# Reshaping an antibody against a YprB ribonuclease H-like protein

The starting design is an antibody Fv set against a YprB ribonuclease H-like domain-containing protein from Chloroflexota. All structures and binding effects here are inferred by computation, not observed.

Target: MDVYYVPIVKTNNFLVLDIETFGGSFSTFPQGFELLLVGIRTCFGYTMYTSEPASLELMRSDLADFNGQIVTFNGARFDIPLLEKFVEEILGDTLKINFHYDLLAEIHKATGRRISLDNLSNYTIGAQKLPWDHRKNLRVWREAPEEIIAYNKIDLDLTYDLYLRVLNGQHLFLGDTSVVLSL

Starting design: VH: QVQLVQSGGGVVQPRRSLRLSCAASGFTFSNYNMHWVRQAPGKGLEWVAVINGNVDVSYYADSVKGRFTVSRDNSKNTLYLQMNSLRAEDTSVYYCARDIEFSGGLDEYTGAMDTWGQGTLVTVSS VL: QPVLTQPPSASGSPGQRVTISCSGSSSNIGARGVNWYQQLPGTAPKLLIYSNNKRPSGVPDRFSGSKSGTSASLAISGLQSEDEAVYYCAALPSILYVITVFGGGTKLTVL

In silico complex, binder last:
Amino acid sequence: MDVYYVPIVKTNNFLVLDIETFGGSFSTFPQGFELLLVGIRTCFGYTMYTSEPASLELMRSDLADFNGQIVTFNGARFDIPLLEKFVEEILGDTLKINFHYDLLAEIHKATGRRISLDNLSNYTIGAQKLPWDHRKNLRVWREAPEEIIAYNKIDLDLTYDLYLRVLNGQHLFLGDTSVVLSL
Amino acid sequence: QVQLVQSGGGVVQPRRSLRLSCAASGFTFSNYNMHWVRQAPGKGLEWVAVINGNVDVSYYADSVKGRFTVSRDNSKNTLYLQMNSLRAEDTSVYYCARDIEFSGGLDEYTGAMDTWGQGTLVTVSS
Amino acid sequence: QPVLTQPPSASGSPGQRVTISCSGSSSNIGARGVNWYQQLPGTAPKLLIYSNNKRPSGVPDRFSGSKSGTSASLAISGLQSEDEAVYYCAALPSILYVITVFGGGTKLTVL
Repeated sequence: MDVYYVPIVKTNNFLVLDIETFGGSFSTFPQGFELLLVGIRTCFGYTMYTSEPASLELMRSDLADFNGQIVTFNGARFDIPLLEKFVEEILGDTLKINFHYDLLAEIHKATGRRISLDNLSNYTIGAQKLPWDHRKNLRVWREAPEEIIAYNKIDLDLTYDLYLRVLNGQHLFLGDTSVVLSL
Repeated sequence: QVQLVQSGGGVVQPRRSLRLSCAASGFTFSNYNMHWVRQAPGKGLEWVAVINGNVDVSYYADSVKGRFTVSRDNSKNTLYLQMNSLRAEDTSVYYCARDIEFSGGLDEYTGAMDTWGQGTLVTVSS
Repeated sequence: QPVLTQPPSASGSPGQRVTISCSGSSSNIGARGVNWYQQLPGTAPKLLIYSNNKRPSGVPDRFSGSKSGTSASLAISGLQSEDEAVYYCAALPSILYVITVFGGGTKLTVL
């Protein structure tokens, strides 16, 4: 049992967001994507939303009222535009995001490089995850949705742990180089 | 054995301040979210505040926002509630409570409170 | 305006089964886990049930919880005199706000 002092990380409030989808292609983005799951991790714990209209409306309302940082990995190019599309198409409404921090965008701005979440987390915090073939997402969602939920939580945790390093001014490792991001 | 021992209550005049303390033992304090809950005489439970174990994030009930501040000192295993601008309606038994979920727990967060302090009475009267 | 509504009282005889209801809305009970607390006279509350139906260590299995739609229920089987207490339900309206809401409490009398 650890009984020694652990410093409190100072921050404005934040949440980590990561979606799971089926279909679509980046070459025709955002056409053809279907929303399966919106996963959220805060320092307190997890929640999730689905594409069911009542669930998505709860997500829209919760995010509109959230005045902390919404943290993503590549969310500026993927998650946020897709959620904007789904909120418009399913609810006839707009998605309001007050503050957004995209870890991948910030790494690219600082270094000119792109890196996968898997590699970044492996180099930086030694985390390893099992391969996932997103083409099976629709079948898995229908037959064993807990597997997609578990996969989503892994990505939420990796992004969360990497963001805590950014808050602490610690290095993110890209393999042969590293970076300290600004907030 | 998990234990929360409270101190700092008493009688205070309106618009004055008081600080409550909650000393934790028997667990890794910094891993747990902590709550304050109050109960006015003859009334039900009212949630007051929560603070995360190792990230400086806290939330407050609307009834106390701007007047009360929750804080913790992980080096002393102690939770605090600073109560400013006290009002008669703040008269209550105040409980500290440990969240059942670790900071960064794996299950969906429910805010369940599995261990409670003994309570301390704060009376605000002129 | 109570967010979670409980009957103010309930009663039962020793050995019987009693249920205590908690009514909420789609944004709290309908979307979130429900917790239940027992408060014996003159004491701090004690967690009985979390996440709708889970019992922490040391809570007898004669206490059970369930949820359907926007309502939750606490059941106490094999009622005993020491079960005479006030019972509170609780839920979070949103994890993003992390604001716990308690019901008004149900005073259980053992006859």

H: and L: mark the antibody's heavy and light chains, each numbered sequentially; unprefixed residues are the target's. CDR-H2 hydrogen-bonds to the backbones of Val9 and Cys43, both antibody chains surround Phe44, CDR-H3 reaches Tyr46 and Lys153, and CDR-L3 lies against Thr47, Asp62 and Phe66. Each mutant is compared with the template, the best design so far.

1. Does the antibody bind better with H:asparagine 52 to phenylalanine and H:leucine 106 to phenylalanine? Prediction: No, far worse. The mutant finds no reliable placement. H:Asn52 hydrogen-bonds to the Cys43 backbone, which a phenyl ring cannot do, though either mutation could be responsible. The template stays.

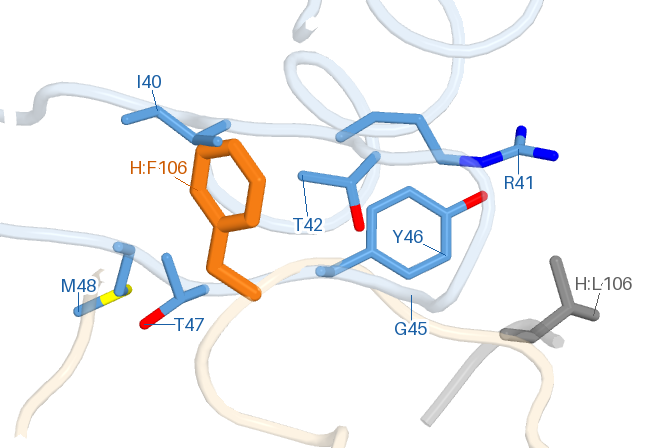
H:Leu106 to phenylalanine, overlaid on the earlier pose near Arg41, Tyr46 and Met48, with the old side chain gray, the new orange and the target blue. In every panel, a dashed line is a polar contact in that particular model; the description keeps to bonds found in a majority of the models.

2. Might H:asparagine 54 to isoleucine with L:valine 98 to proline weaken binding? Prediction: Not weaker; stronger, in fact. H:Ile54 keeps the backbone bond to Val9 and adds nonpolar contact with Val6, while L:Pro98 still meets Phe44. Extra hydrophobic contact may explain the gain. Both mutations enter the template.

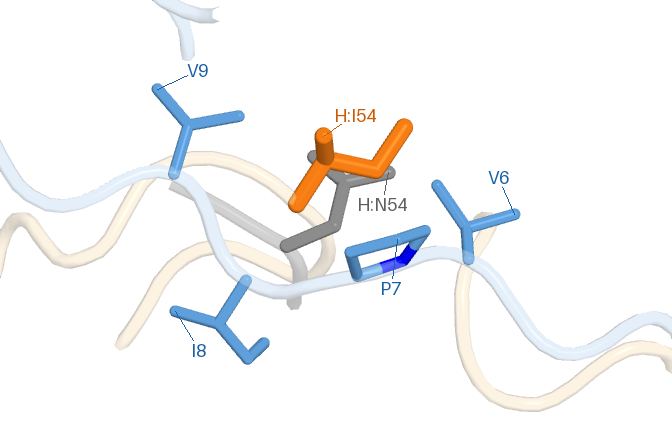
H:Asn54 to isoleucine, beside Val6, Ile8 and Val9.

3. Consider L:tyrosine 97 to arginine. Does it raise, lower or preserve binding? Prediction: Preserves it. Tyrosine hydrogen-bonds to the backbones of Asp65 and Asn67, whereas arginine only grazes Asp65, so those bonds appear dispensable. The template is unchanged.

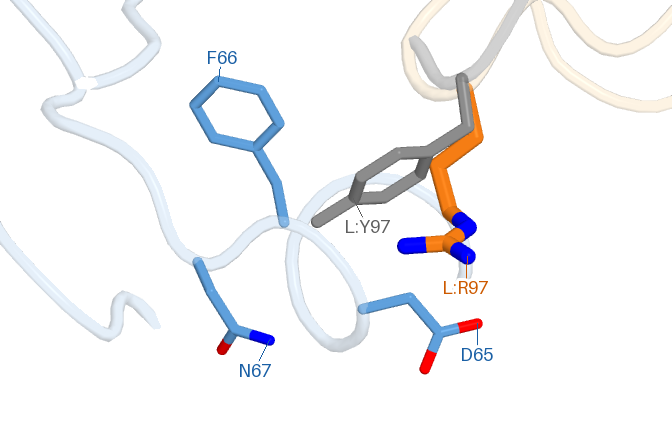
L:Tyr97 to arginine, near Asp65, Phe66 and Asn67.

4. Is binding better with H:leucine 106 to valine and H:tyrosine 109 to valine? Prediction: No, about the same. H:Val106 retains Ala150 and gains a backbone bond to Lys153. H:Val109 keeps Gly45 but loses Phe44 and the Tyr46 backbone bond. Gains and losses may cancel, and neither mutation is kept.

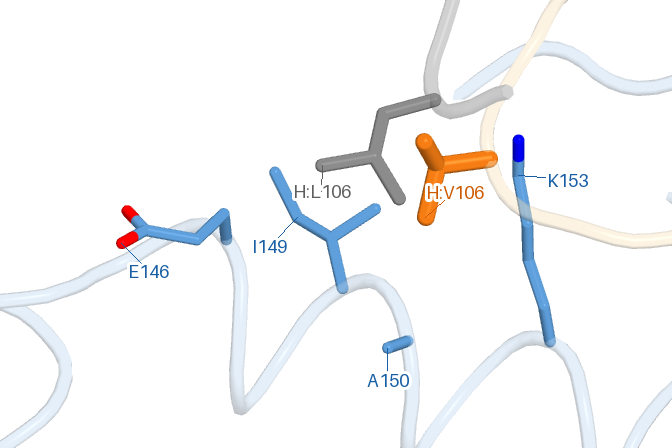
H:Leu106 to valine, near Ala150 and Lys153.

5. Would H:valine 57 to leucine make a weaker binder? Prediction: Not weaker, just equivalent. The longer side chain trades Phe44 for Thr11 while holding Asn13 and Cys43, suggesting room for either aliphatic residue. Valine stays.

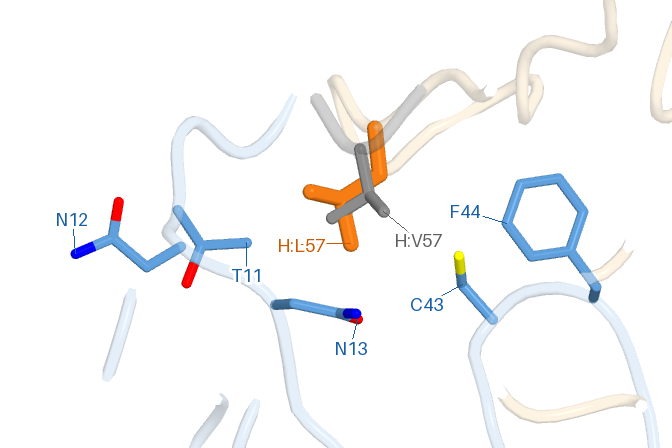
H:Val57 to leucine, among Thr11, Asn13, Cys43 and Phe44.

6. Take L:serine 94 to phenylalanine. Does binding rise, fall or hold? Prediction: It rises. Serine only brushes Asp62, and phenylalanine makes no lasting contact, so the local contacts do not explain the gain. Elsewhere, H:Glu108 picks up Met48. This mutant becomes the template.

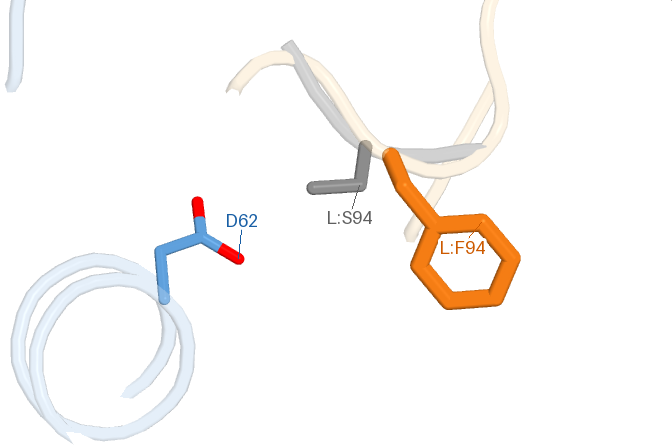
L:Ser94 to phenylalanine, near Asp62.

7. Do H:aspartate 107 to glycine and L:proline 98 to aspartate improve binding? Prediction: No, it is far worse. H:107 skims Tyr46 either way, but L:Asp98 puts a charge against the nonpolar ring of Phe44. That may be costly, as may glycine's flexibility. Both are dropped.

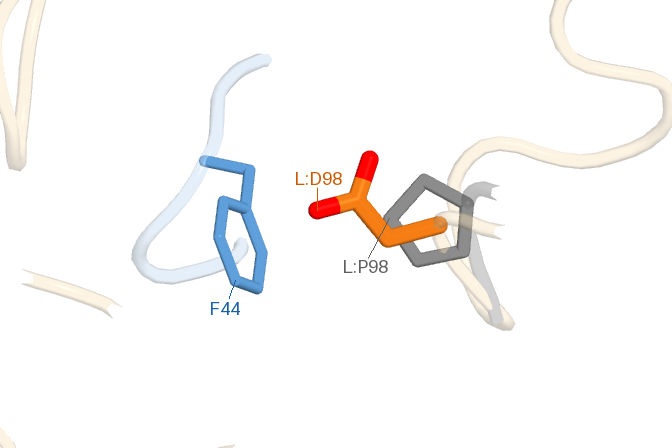
L:Pro98 to aspartate, against Phe44.

8. Could H:glycine 104 to tyrosine with L:leucine 96 to arginine weaken binding? Prediction: Yes, greatly. H:Tyr104 reaches Asp157 and L:Arg96 forms a salt bridge with Asp62, but leucine's contacts with Leu15 and Phe66 vanish. The new charge pair may be poor compensation for that hydrophobic fit. The template stands.

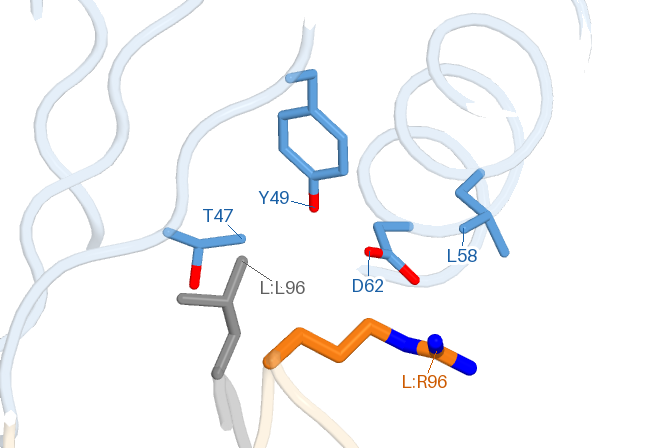
L:Leu96 to arginine near Thr47, Leu58 and Asp62, with the old binder overlaid on the new pose.

9. Consider H:aspartate 107 to phenylalanine with L:isoleucine 95 to tyrosine. Is binding raised, lowered or preserved? Prediction: Sharply lowered. H:Phe107 hardly engages, while L:Tyr95 extends from Thr47 to Tyr49. The antibody shifts and H:Ile54 loses Val6 and Val9, suggesting the added bulk is poorly accommodated. Neither is kept.

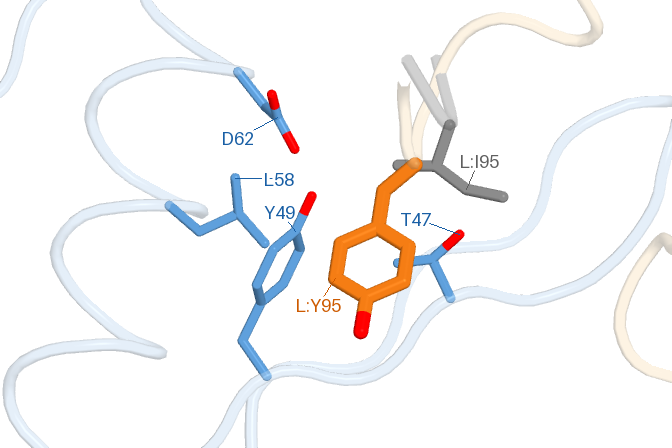
L:Ile95 to tyrosine, near Thr47 and Tyr49.

10. Does the antibody bind better with H:asparagine 33 to glycine and H:serine 103 to aspartate? Prediction: No, far worse. Its position on the target becomes uncertain. H:Asn33 touches Phe44 and bonds to its backbone, while H:Ser103 only grazes Arg41. Removing the asparagine side chain is a plausible but unproven cause. The template remains.

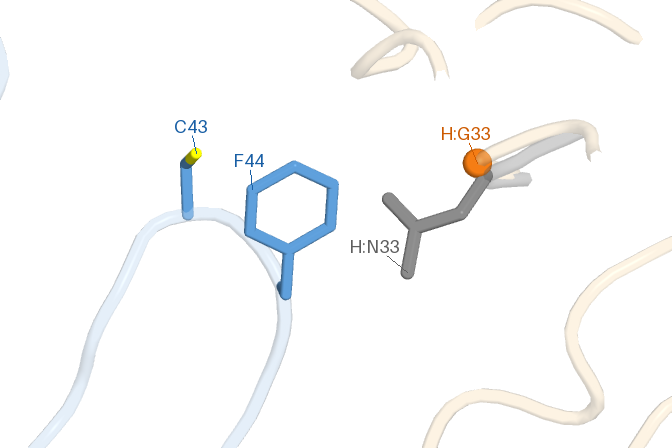
H:Asn33 to glycine, overlaid on the earlier pose beside Cys43 and Phe44.

11. Might H:tyrosine 59 to serine with H:leucine 106 to histidine make a weaker binder? Prediction: Yes, weaker. Serine loses tyrosine's hydrogen bond to Asn13 and its contact with Phe44. Histidine swaps packing against Ala150 and Lys153 for a backbone bond to Lys153. Both give up nonpolar contact, perhaps the cause, and both are discarded.

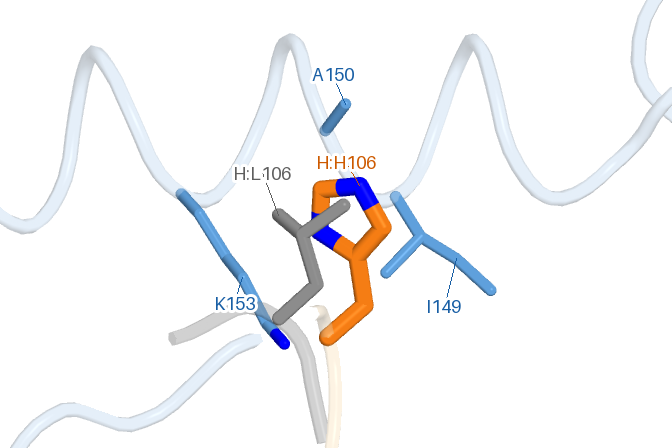
H:Leu106 to histidine, near Ala150 and Lys153.

12. What does H:tyrosine 109 to asparagine do to binding? Prediction: Lowers it. Contacts with Phe44, Gly45 and the Tyr46 backbone all disappear. Since valine is tolerated in mutant 4, this position may need nonpolar surface more than a ring. Tyrosine stays.

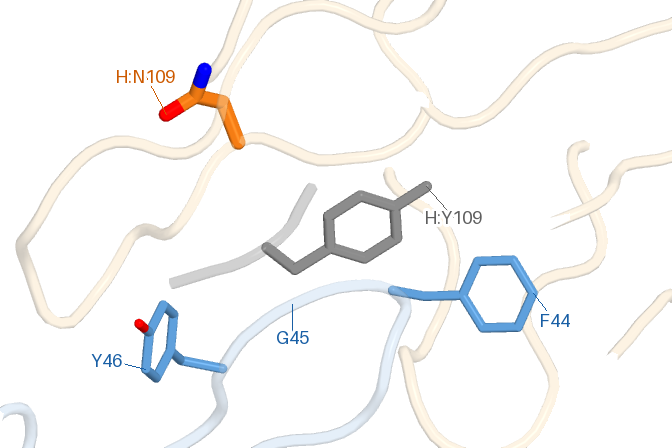
H:Tyr109 to asparagine, beside Phe44, Gly45 and Tyr46.

13. Is binding better with H:leucine 106 to glycine and L:tyrosine 97 to leucine? Prediction: No, much worse. Glycine gives up packing against Ala150 and Lys153, and L:Leu97 leaves the Asp65 to Asn67 stretch. As mutant 3 tolerates losing that tyrosine, suspicion leans toward the glycine. The template is retained.

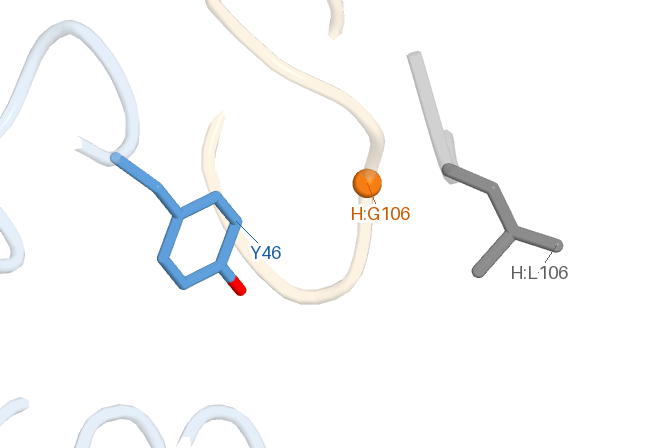
H:Leu106 to glycine near Tyr46, with the old binder overlaid on the new pose.

14. Would H:tyrosine 59 to phenylalanine with H:glycine 104 to asparagine weaken binding? Prediction: No, it is equivalent. H:Phe59 loses the Asn13 bond but keeps Phe44, and H:Asn104 has no persistent contact. Alongside mutant 11, this suggests the ring matters more than its hydroxyl. Neither is adopted.

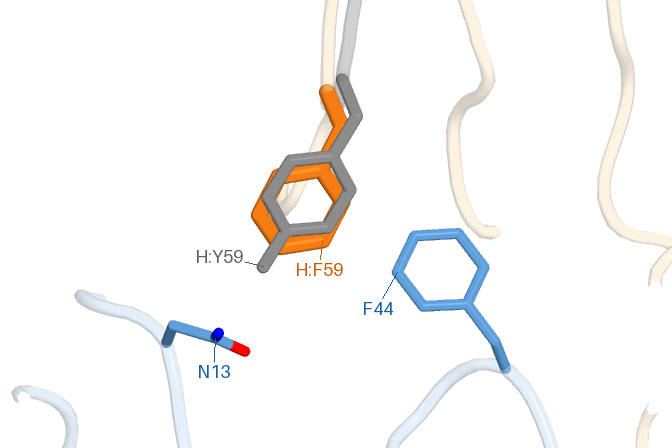
H:Tyr59 to phenylalanine, beside Asn13 and Phe44.

15. Consider L:isoleucine 95 to glycine with L:tyrosine 97 to lysine. Do they raise, lower or preserve binding? Prediction: They raise it. L:Gly95 replaces packing against Thr47 with a backbone hydrogen bond, while L:Lys97 lets go of the target. H:Ile51 gains Ile8 and H:Phe102 gains Tyr46, though H:Ile54 loses Val6. Removing bulk may let the antibody reseat. Both join the template.

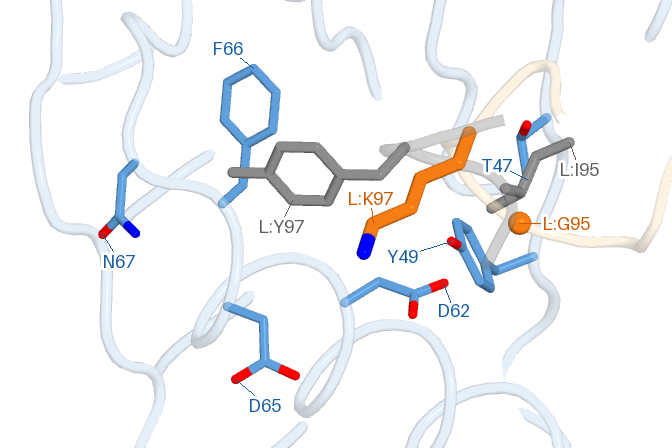
L:Ile95 to glycine and L:Tyr97 to lysine, near Thr47, Asp65 and Phe66.

16. Does binding improve with H:leucine 106 to phenylalanine and L:phenylalanine 94 to leucine? Prediction: No, it worsens. H:Phe106 meets Ala150, which leucine only skims. L:Phe94 now rests against Thr47, Tyr49 and Leu58, and its replacement keeps only Leu58, possibly explaining the loss. H:Ile54's backbone bond also slips from Val9 to Thr11. The template stays.

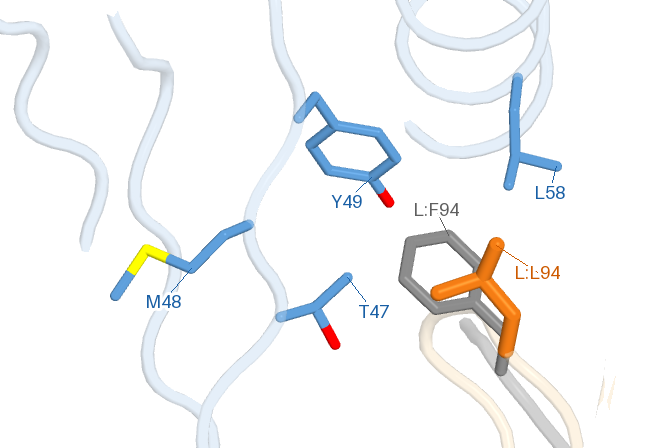
L:Phe94 to leucine, near Thr47, Tyr49 and Leu58.

17. Might H:glycine 53 to arginine with L:glycine 95 to serine weaken binding? Prediction: Yes, severely. Arginine finds no stable partner where glycine brushes Ile8, and serine loses the backbone bond to Thr47. H:Ile54's bond to Val9 goes too. Either site may be short of room, and both glycines stay.

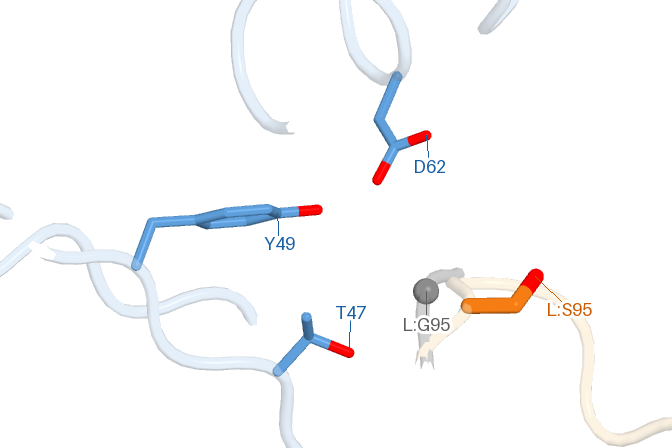
L:Gly95 to serine, near Thr47, Tyr49 and Asp62.

The best design is mutant 15, carrying H:Ile54, L:Phe94, L:Gly95, L:Lys97 and L:Pro98. It is predicted to bind far better than the start, with a confidently modelled interface.

Final design: VH: QVQLVQSGGGVVQPRRSLRLSCAASGFTFSNYNMHWVRQAPGKGLEWVAVINGIVDVSYYADSVKGRFTVSRDNSKNTLYLQMNSLRAEDTSVYYCARDIEFSGGLDEYTGAMDTWGQGTLVTVSS VL: QPVLTQPPSASGSPGQRVTISCSGSSSNIGARGVNWYQQLPGTAPKLLIYSNNKRPSGVPDRFSGSKSGTSASLAISGLQSEDEAVYYCAALPFGLKPITVFGGGTKLTVL

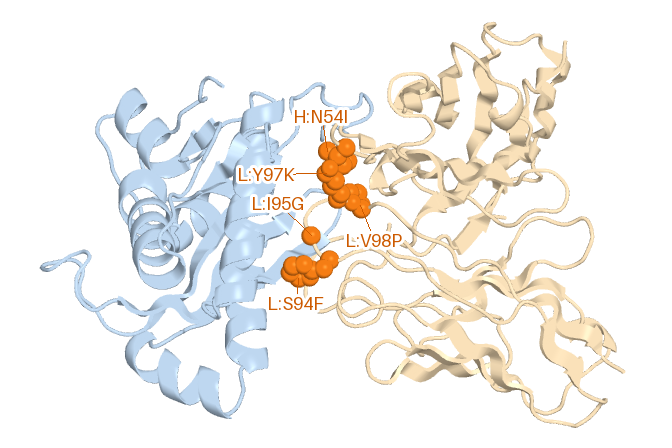
The final complex, with the target pale blue, the antibody pale orange and the mutated side chains as orange spheres.

What does this target want? The predictions favor enclosing Phe44 with a ring at H:59 and nonpolar side chains at H:109 and L:98, while retaining H:Asn33 and H:Asn52, the latter bonded to the Cys43 backbone. They favor backbone pairing of H:Ile54 and H:Asp56 with Val9. In CDR-L3, they favor phenylalanine at L:94 against Tyr49 and Leu58, glycine at L:95 bonded to Thr47, and leucine at L:96 against Ile40 and Phe66. H:106 seems best kept aliphatic, while H:57 and L:97 allow some variety.

The predictions argue against charge at L:96 or L:98, small polar residues at H:59 or H:109, and bulk at H:52, H:53 or L:95. Except for H:109, these warnings come from paired mutations and remain tentative.